The target was an antitoxin Xre/MbcA/ParS-like toxin-binding domain-containing protein from Burkholderiales.

Target sequence: MATPRIPEKKPARPAARAARPHIGTNGIGAWPDDLALFMQLDPIAQSREIRTGLESNIIGRVAAEVLKTSVQSLLAYLRIPSSTVTRKLAAGERLSSGESDRVSRVLLVHAHAADVFESRDIAAQWMQAPHAELGGESPVAMLDTQTGYDAVQRILQRIEYGVGV

Starting minibinder sequence: SPSEPVSEKALRAVLFTLYEDFTDMGMPKEAELIVENVKKLWGGTSEERKAAQKILLKYYDLMLPFQKKALNLMFAEV

A model of the two together, with the target as the first chain:
Amino acid sequence: MATPRIPEKKPARPAARAARPHIGTNGIGAWPDDLALFMQLDPIAQSREIRTGLESNIIGRVAAEVLKTSVQSLLAYLRIPSSTVTRKLAAGERLSSGESDRVSRVLLVHAHAADVFESRDIAAQWMQAPHAELGGESPVAMLDTQTGYDAVQRILQRIEYGVGV
Amino acid sequence: SPSEPVSEKALRAVLFTLYEDFTDMGMPKEAELIVENVKKLWGGTSEERKAAQKILLKYYDLMLPFQKKALNLMFAEV
Repeated sequence: MATPRIPEKKPARPAARAARPHIGTNGIGAWPDDLALFMQLDPIAQSREIRTGLESNIIGRVAAEVLKTSVQSLLAYLRIPSSTVTRKLAAGERLSSGESDRVSRVLLVHAHAADVFESRDIAAQWMQAPHAELGGESPVAMLDTQTGYDAVQRILQRIEYGVGV
Repeated sequence: SPSEPVSEKALRAVLFTLYEDFTDMGMPKEAELIVENVKKLWGGTSEERKAAQKILLKYYDLMLPFQKKALNLMFAEV
């Protein structure tokens, strides 16, 4: 199983003295980017973050920045009720460990697909395209279960190491 | 604004998915023709690229969006 990797340098730790850039719409985690920070963690640290629960605003971030799709579509893929996420956003509540696990699988598969296709945009589109081996389901729609995740990762491994065309 | 070239690794990944998809649709001759012409579009002479683009456009509507996106980057250079 390929370990997902976003091989960037350690996030720059902005000192409290960084004045303007972190004042954006979402101050907590604005520097460094919370998605990038999670993806740089080793698998044990990622597991701990998932057990604690990811911040609920990650749903909007993943939908907009990773998949470039609507929040409604992302939640439908992952079979997470939209009312649950709406309440958690309003309350500042974290996602459950199960919801966080599903979101993390999207990030991990996207990172692998982006490495295989060398394009984040192509990877996002691939994840949302129907796939015959998945019975016509898209890769992202399989990520609400571990078994679906394993099937998607095997497809990526075949694409990555398939006999040359 | 600048366009990103398609790398050889990314090309091979997309070619593999095109070949599998057209073969699965019962179009193995077309799968072979598509692979041949995507390689020409990527690395051929100006005339080979123009001819390859015309052939690939015949099958474009059967391709998936991510496959079209990858081809469009190469079409922009022709």

Every structure and every verdict on binding here came from computation rather than from measurement.

## Candidate 1

With Lys9 to Met and Thr17 to Ala engineered into the binder, the target was predicted to find it a far looser partner than the starting design, the first parent sequence. Both residues sat in the binder's first helix. Lys9 had formed a salt bridge with target Asp115, hydrogen-bonded to its backbone and leaned on Glu118, while Thr17 had rested on target Phe117 and Ile159. Methionine lacks the charge and alanine has less reach, so either could explain why the variant had no reliable placement.

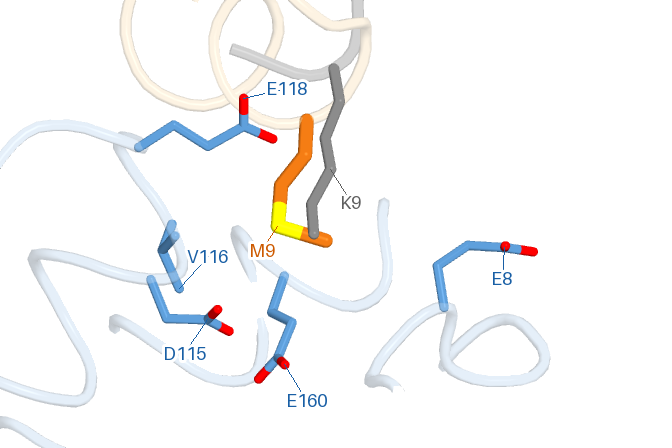
Lys9 to Met near target Asp115, Val116 and Glu118, with the old side chain gray, the new one orange and target residues blue. The close-ups each come from a single predicted structure, whose polar contacts are dashed; the text follows the consensus of the predictions, so the two can differ.

## Candidate 2

Ser7 to His with Phe66 to Ile was expected to leave the binder far less able to bind. Ser7, in a loop, had hydrogen-bonded to target Glu118. Phe66, in the fourth helix, had nestled among target Phe117, Ile122, Gln125, Trp126 and Ala129, with a backbone hydrogen bond to Gln125. No convincing complex emerged, and this pair alone could not show which mutation mattered.

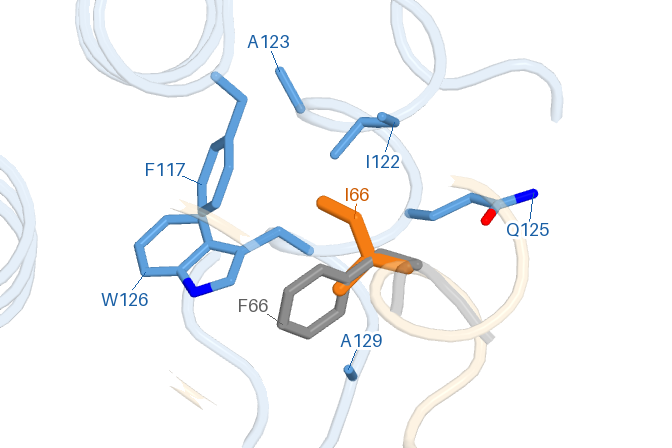
Phe66 to Ile, overlaid on the parent's pose, among target Phe117, Ile122 and Trp126.

## Candidate 3

Under Ala10 to Met and Phe16 to Asn, predicted target engagement fell sharply. Along the first helix, Ala10 had touched target Glu118, and Phe16 had covered target Arg158, Ile159 and Gly162. The variant's position was uncertain. Methionine may have crowded a close approach, or polar asparagine may have suited the surface around Ile159 poorly.

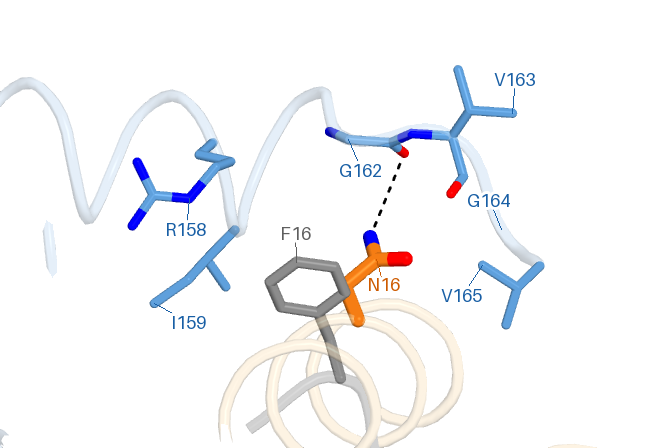
Phe16 to Asn beside target Arg158, Ile159 and Gly162.

## Candidate 4

Carrying Phe16 to Met and Phe66 to Ile, the binder was modelled as a much looser partner, with no dependable bound arrangement. Both replacements were hydrophobic, but they removed the rings that had met target Ile159 and Trp126, respectively. Nonpolar character alone therefore seemed insufficient at one or both positions.

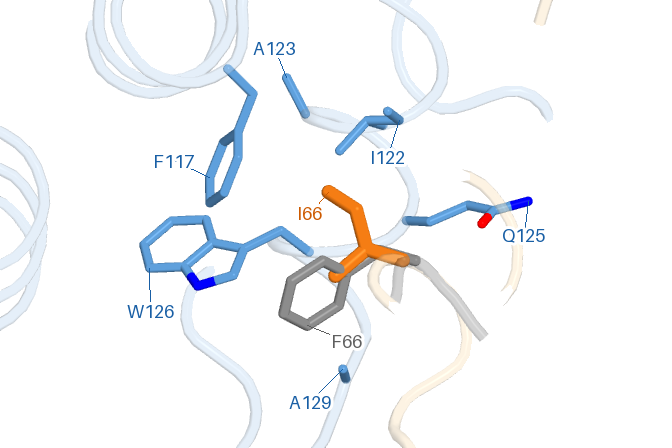
Phe66 to Ile, superimposed on the parent's pose, near target Phe117, Gln125 and Trp126.

## Candidate 5

The variant combining Ala13 to Met and Phe66 to Gln was predicted to be far less able to bind. Ala13, in the first helix, had lain against target Val116 and Phe117, where a long side chain might not fit. Glutamine also offered a polar amide to the largely nonpolar site that had held Phe66. Either could account for the absence of a trustworthy complex.

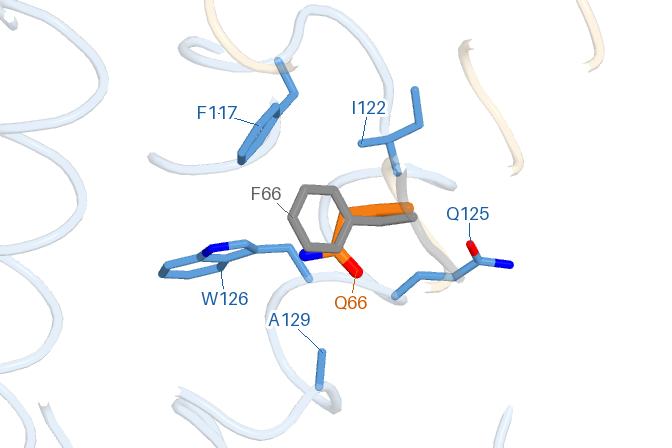
Phe66 to Gln, laid onto the parent's pose, among target Phe117, Ile122 and Trp126.

## Candidate 6

With Phe16 to Val, computed target engagement was comparable to that of the parent sequence, which was retained. Valine kept the contacts with target Ile159 and Gly162, gave up Arg158 and picked up Val165. This even trade suggested that binder position 16 did not need an aromatic ring.

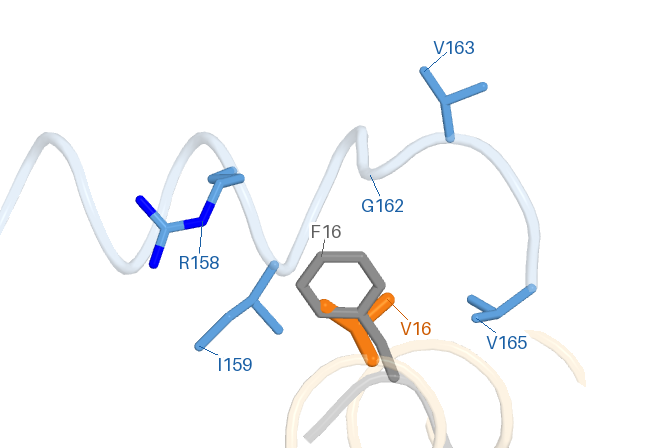
Phe16 to Val near target Arg158, Ile159, Gly162 and Val165.

## Candidate 7

Once Pro65 to Ala was introduced, the target was expected to find the binder a far looser partner. Pro65, in the fourth helix, had only grazed target Gln125, so its contacts did not explain why the variant could not be placed reliably. Proline restricts the backbone and often suits the start of a helix, and it may have helped position its neighbour, Phe66.

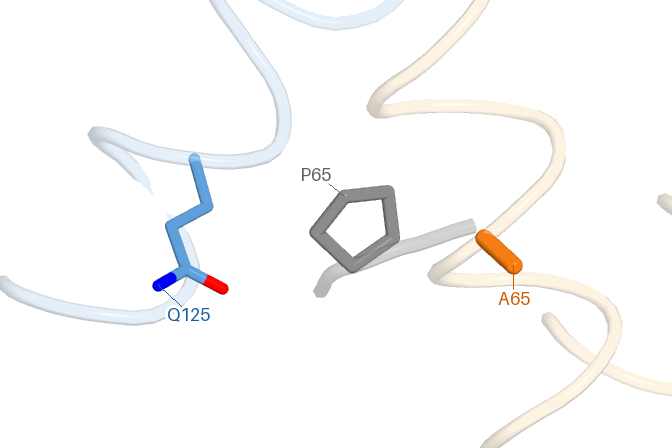
Pro65 to Ala, overlaid on the parent's pose, beside target Gln125.

## Candidate 8

Phe66 to Ile alone was predicted to leave the binder far less able to bind, and no credible complex resulted. This mutation was thus sufficient for a loss like those of candidates 2 and 4, although that did not clear its companions. Isoleucine branches close to the backbone and probably could not span the site from target Phe117 to Ala129 as the flat ring had.

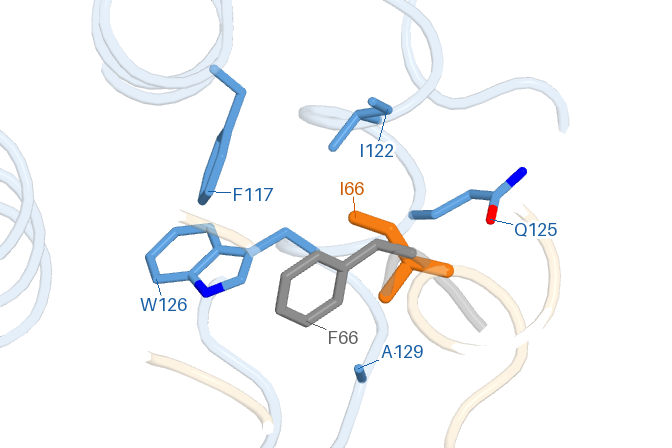
Phe66 to Ile among target Phe117, Ile122, Gln125, Trp126 and Ala129.

## Candidate 9

Phe16 to Trp reduced modelled target engagement relative to the parent sequence. Tryptophan still met target Arg158 and Ile159, and exchanged Gly162 for Val163 and Val165. Elsewhere, however, binder Leu64 lost target Pro130, and binder Lys69 lost target Ile122. The larger ring may have gained its local contacts by disturbing the fit across the interface.

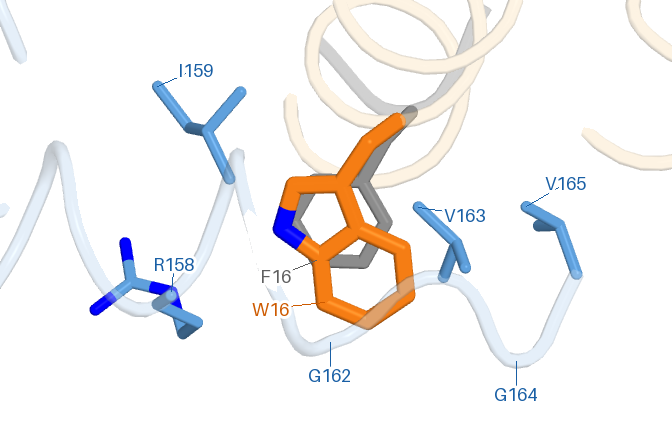
Phe16 to Trp beside target Arg158, Ile159, Val163 and Val165.

## Candidate 10

Engineering in Ser7 to Thr and Ala13 to Gln made the binder a far looser predicted partner, without a well-defined position on the target. Threonine kept a hydroxyl that could in principle still reach target Glu118. Glutamine was the more drastic change, adding bulk and polarity against target Val116 and Phe117. That made it the likelier cause, though neither mutation was tested alone.

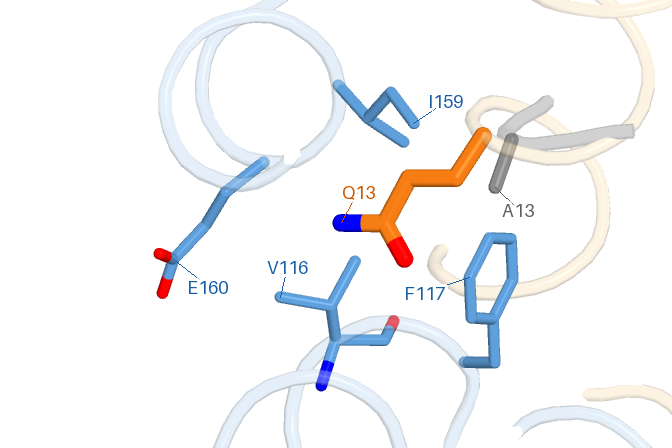
Ala13 to Gln near target Val116, Phe117 and Ile159.

## Candidate 11

The Leu15 to Phe and Glu20 to Gln variant was computed to be much less able to bind. In the first helix, Leu15 had just brushed target Val165, while Glu20 had formed a salt bridge with target Arg158. Glutamine resembles glutamate in shape but has no charge. The missing ion pair, the added ring or both may have left the binding mode unresolved.

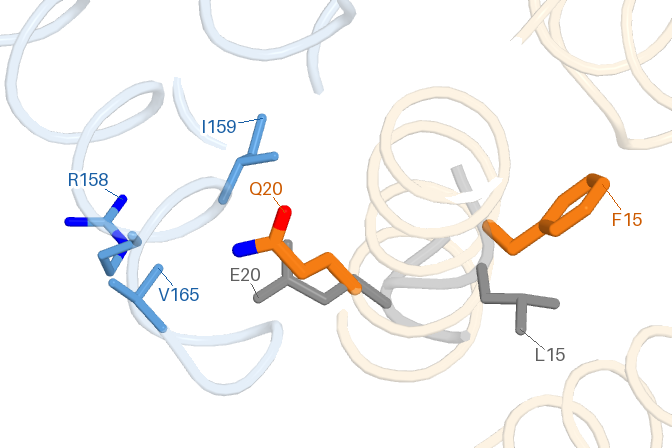
Glu20 to Gln and Leu15 to Phe with target Arg158, Ile159 and Val165.

## Candidate 12

For Ala13 to Ile with Phe16 to Gln, predicted engagement was greatly reduced, and no reliable arrangement appeared. Isoleucine may have crowded target Val116 and Phe117, while glutamine offered a polar group to target Ile159. Every enlargement of binder Ala13 had fared badly, but always alongside another mutation, so the case for a small residue remained circumstantial.

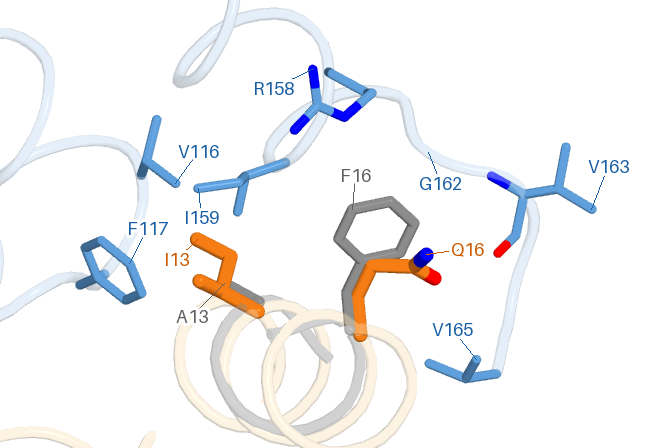
Phe16 to Gln and Ala13 to Ile, laid onto the parent's pose, near target Val116, Phe117 and Ile159.

## Candidate 13

With Lys69 to Thr built into the binder, the target was predicted to find it a far tighter partner. Lys69, in the fourth helix, had lain along target Asp121, Ile122 and Gln125 without forming a salt bridge. Threonine let go of Asp121, stayed against Ile122 and hydrogen-bonded to Gln125. Its methyl and hydroxyl groups plausibly matched this mixed surface, and a short side chain has less flexibility to lose on binding. This candidate became the parent sequence.

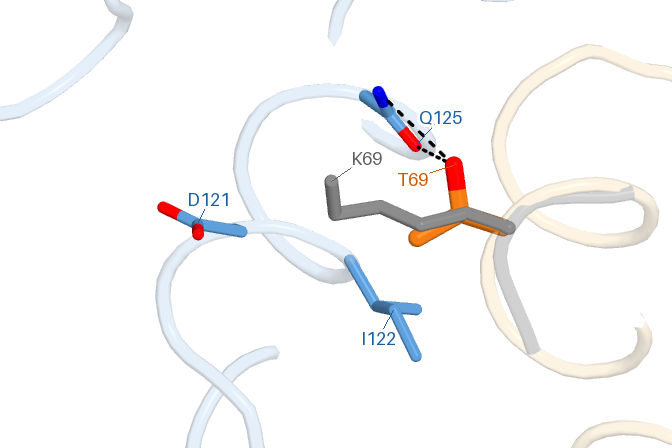
Lys69 to Thr beside target Asp121, Ile122 and Gln125.

## Candidate 14

Val14 to Ile together with Phe16 to Val was expected to leave the binder better able to bind. Ile14, in the first helix, kept valine's contact with target Phe117, while Val16 met target Ile159 and Val165 and relinquished Arg158 and Gly162. Since Val16 had been neutral in candidate 6, fuller packing by isoleucine was a reasonable inference, but the parent differed and Ile14 was never isolated. Both mutations were carried forward with Thr69.

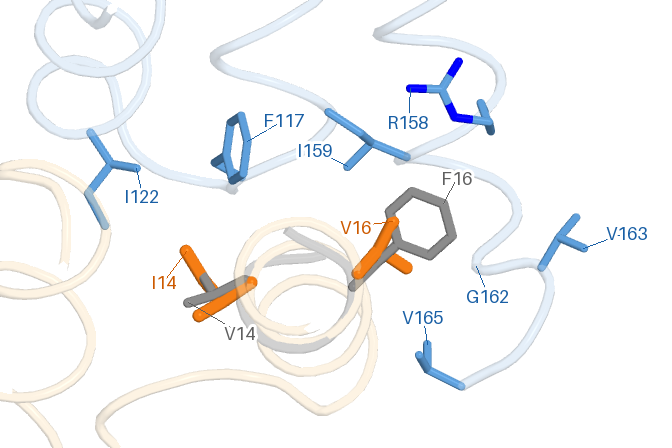
Phe16 to Val and Val14 to Ile near target Phe117, Ile159 and Val165.

## Candidate 15

Leu15 to Phe lowered computed engagement relative to the new parent sequence and was not kept. Leucine by then rested against target Val165. Phenylalanine did too, but the binder shifted on the target, suggesting that the ring could be accommodated only at a cost to the overall fit.

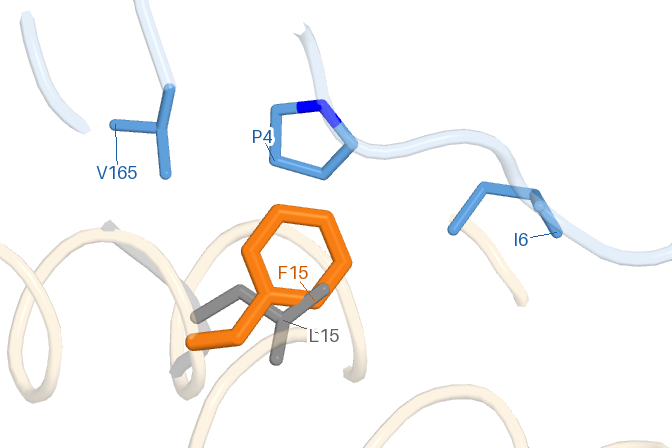
Leu15 to Phe, with the parent laid onto the new pose, near target Pro4, Ile6 and Val165.

## Candidate 16

Given Thr17 to Tyr and Phe66 to Asp, the binder was modelled as a far looser partner, with no credible placement. Both original residues had touched target Phe117. Tyrosine may have been too large for threonine's space, while aspartate brought a charge to the hydrophobic site around target Ile122 and Trp126, where shedding its water would probably be costly.

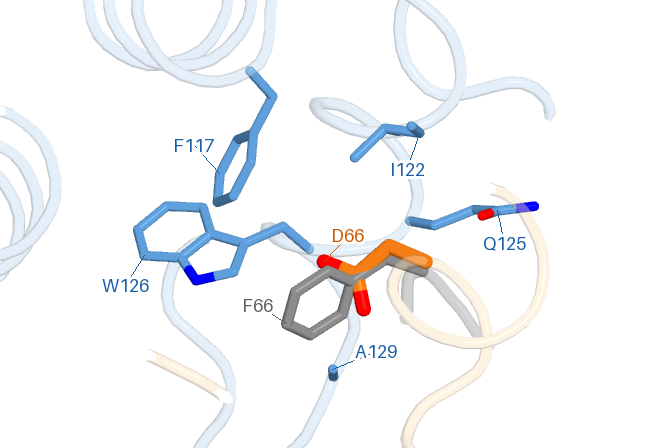
Phe66 to Asp, superimposed on the parent's pose, among target Phe117, Ile122 and Trp126.

## Candidate 17

The Pro5 to Ala variant was predicted to be better able to bind, and it became the parent sequence. Neither residue at this loop position made a lasting contact with the target, and binder Ala10 lost its packing against target Glu118, so the contacts did not explain the gain. A freer loop ahead of the first helix was one untested possibility.

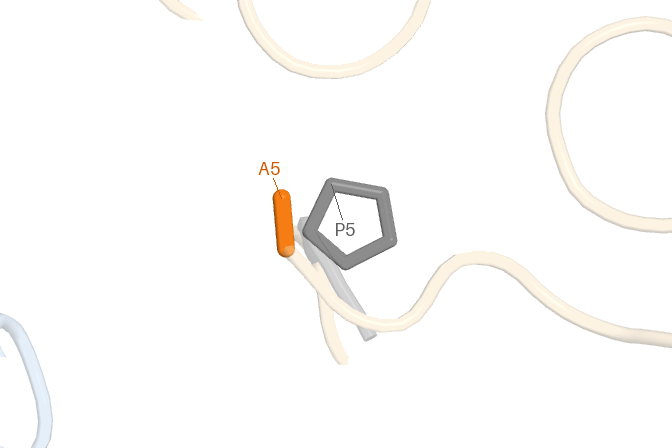
Pro5 to Ala, with the parent laid onto the new pose and no target residue close enough to draw.

## Candidate 18

With Ala10 to Trp and Val16 to Tyr, predicted engagement dropped far below that of the parent sequence. Ala10 had only skimmed target Val116, Phe117 and Glu118, and Val16 had sat against target Ile159. The variant found no clear position. Light contact need not mean spare room, and either large ring might have pushed the first helix away.

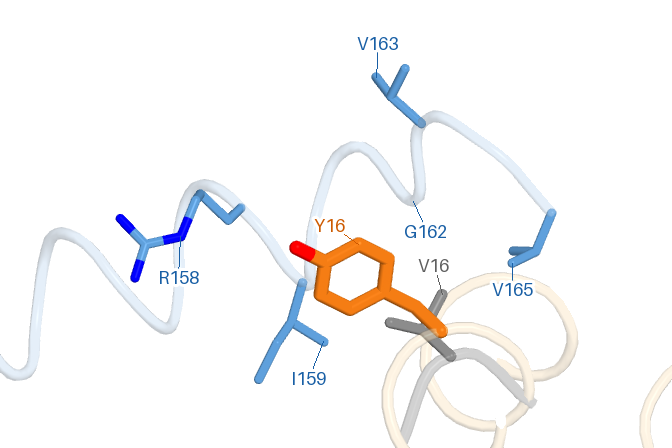
Val16 to Tyr beside target Arg158, Ile159, Gly162 and Val165.

## The resulting design

Candidate 17 was the best overall, carrying Pro5 to Ala, Val14 to Ile, Phe16 to Val and Lys69 to Thr. Its predicted binding was far better than the starting design's, and its interface was modelled with confidence.

Final sequence: SPSEAVSEKALRAILVTLYEDFTDMGMPKEAELIVENVKKLWGGTSEERKAAQKILLKYYDLMLPFQKTALNLMFAEV

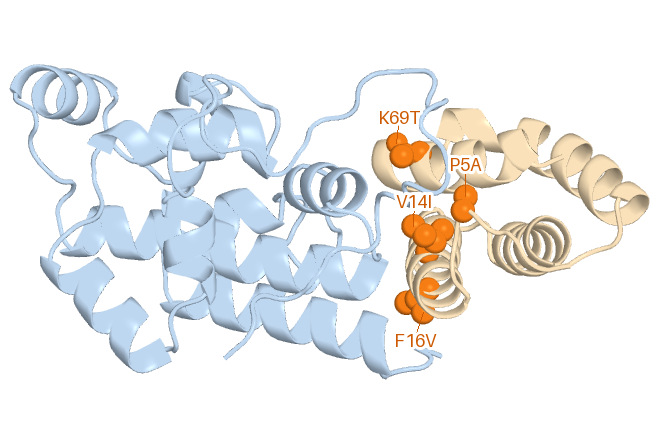
The whole final complex, with the target pale blue, the binder pale orange and side chains that differ from the start as orange spheres.

## What the predictions favored

The predictions favored a hydrophobic centre supplied by the binder's first and fourth helices. Phe66 was the clearest requirement, filling the site around target Phe117, Ile122 and Trp126, where even isoleucine fell far short. The first helix did best with compact side chains: Ala13 against target Val116 and Phe117, Ile14 against Phe117, and Val16 and Thr17 against Ile159. Binder Tyr19 and Leu64, never varied, added contacts with target Val165 and Pro130.

Around that centre, the favored design paired binder Ser7 with target Glu118, binder Lys9 with target Asp115, and binder Glu20 with target Arg158, though none was tested alone. At binder position 69, short threonine, hydrogen-bonding to target Gln125, was strongly preferred to lysine. Proline was favored over alanine at binder position 65, and the reverse held at position 5.

The predictions argued against replacing the binder's Phe66 or Pro65, and against phenylalanine at 15 or tryptophan at 16. Less directly, through paired mutations, they also discouraged bulk at 10, 13 and 17, polar side chains at 16, and removal of the charges at 9 and 20.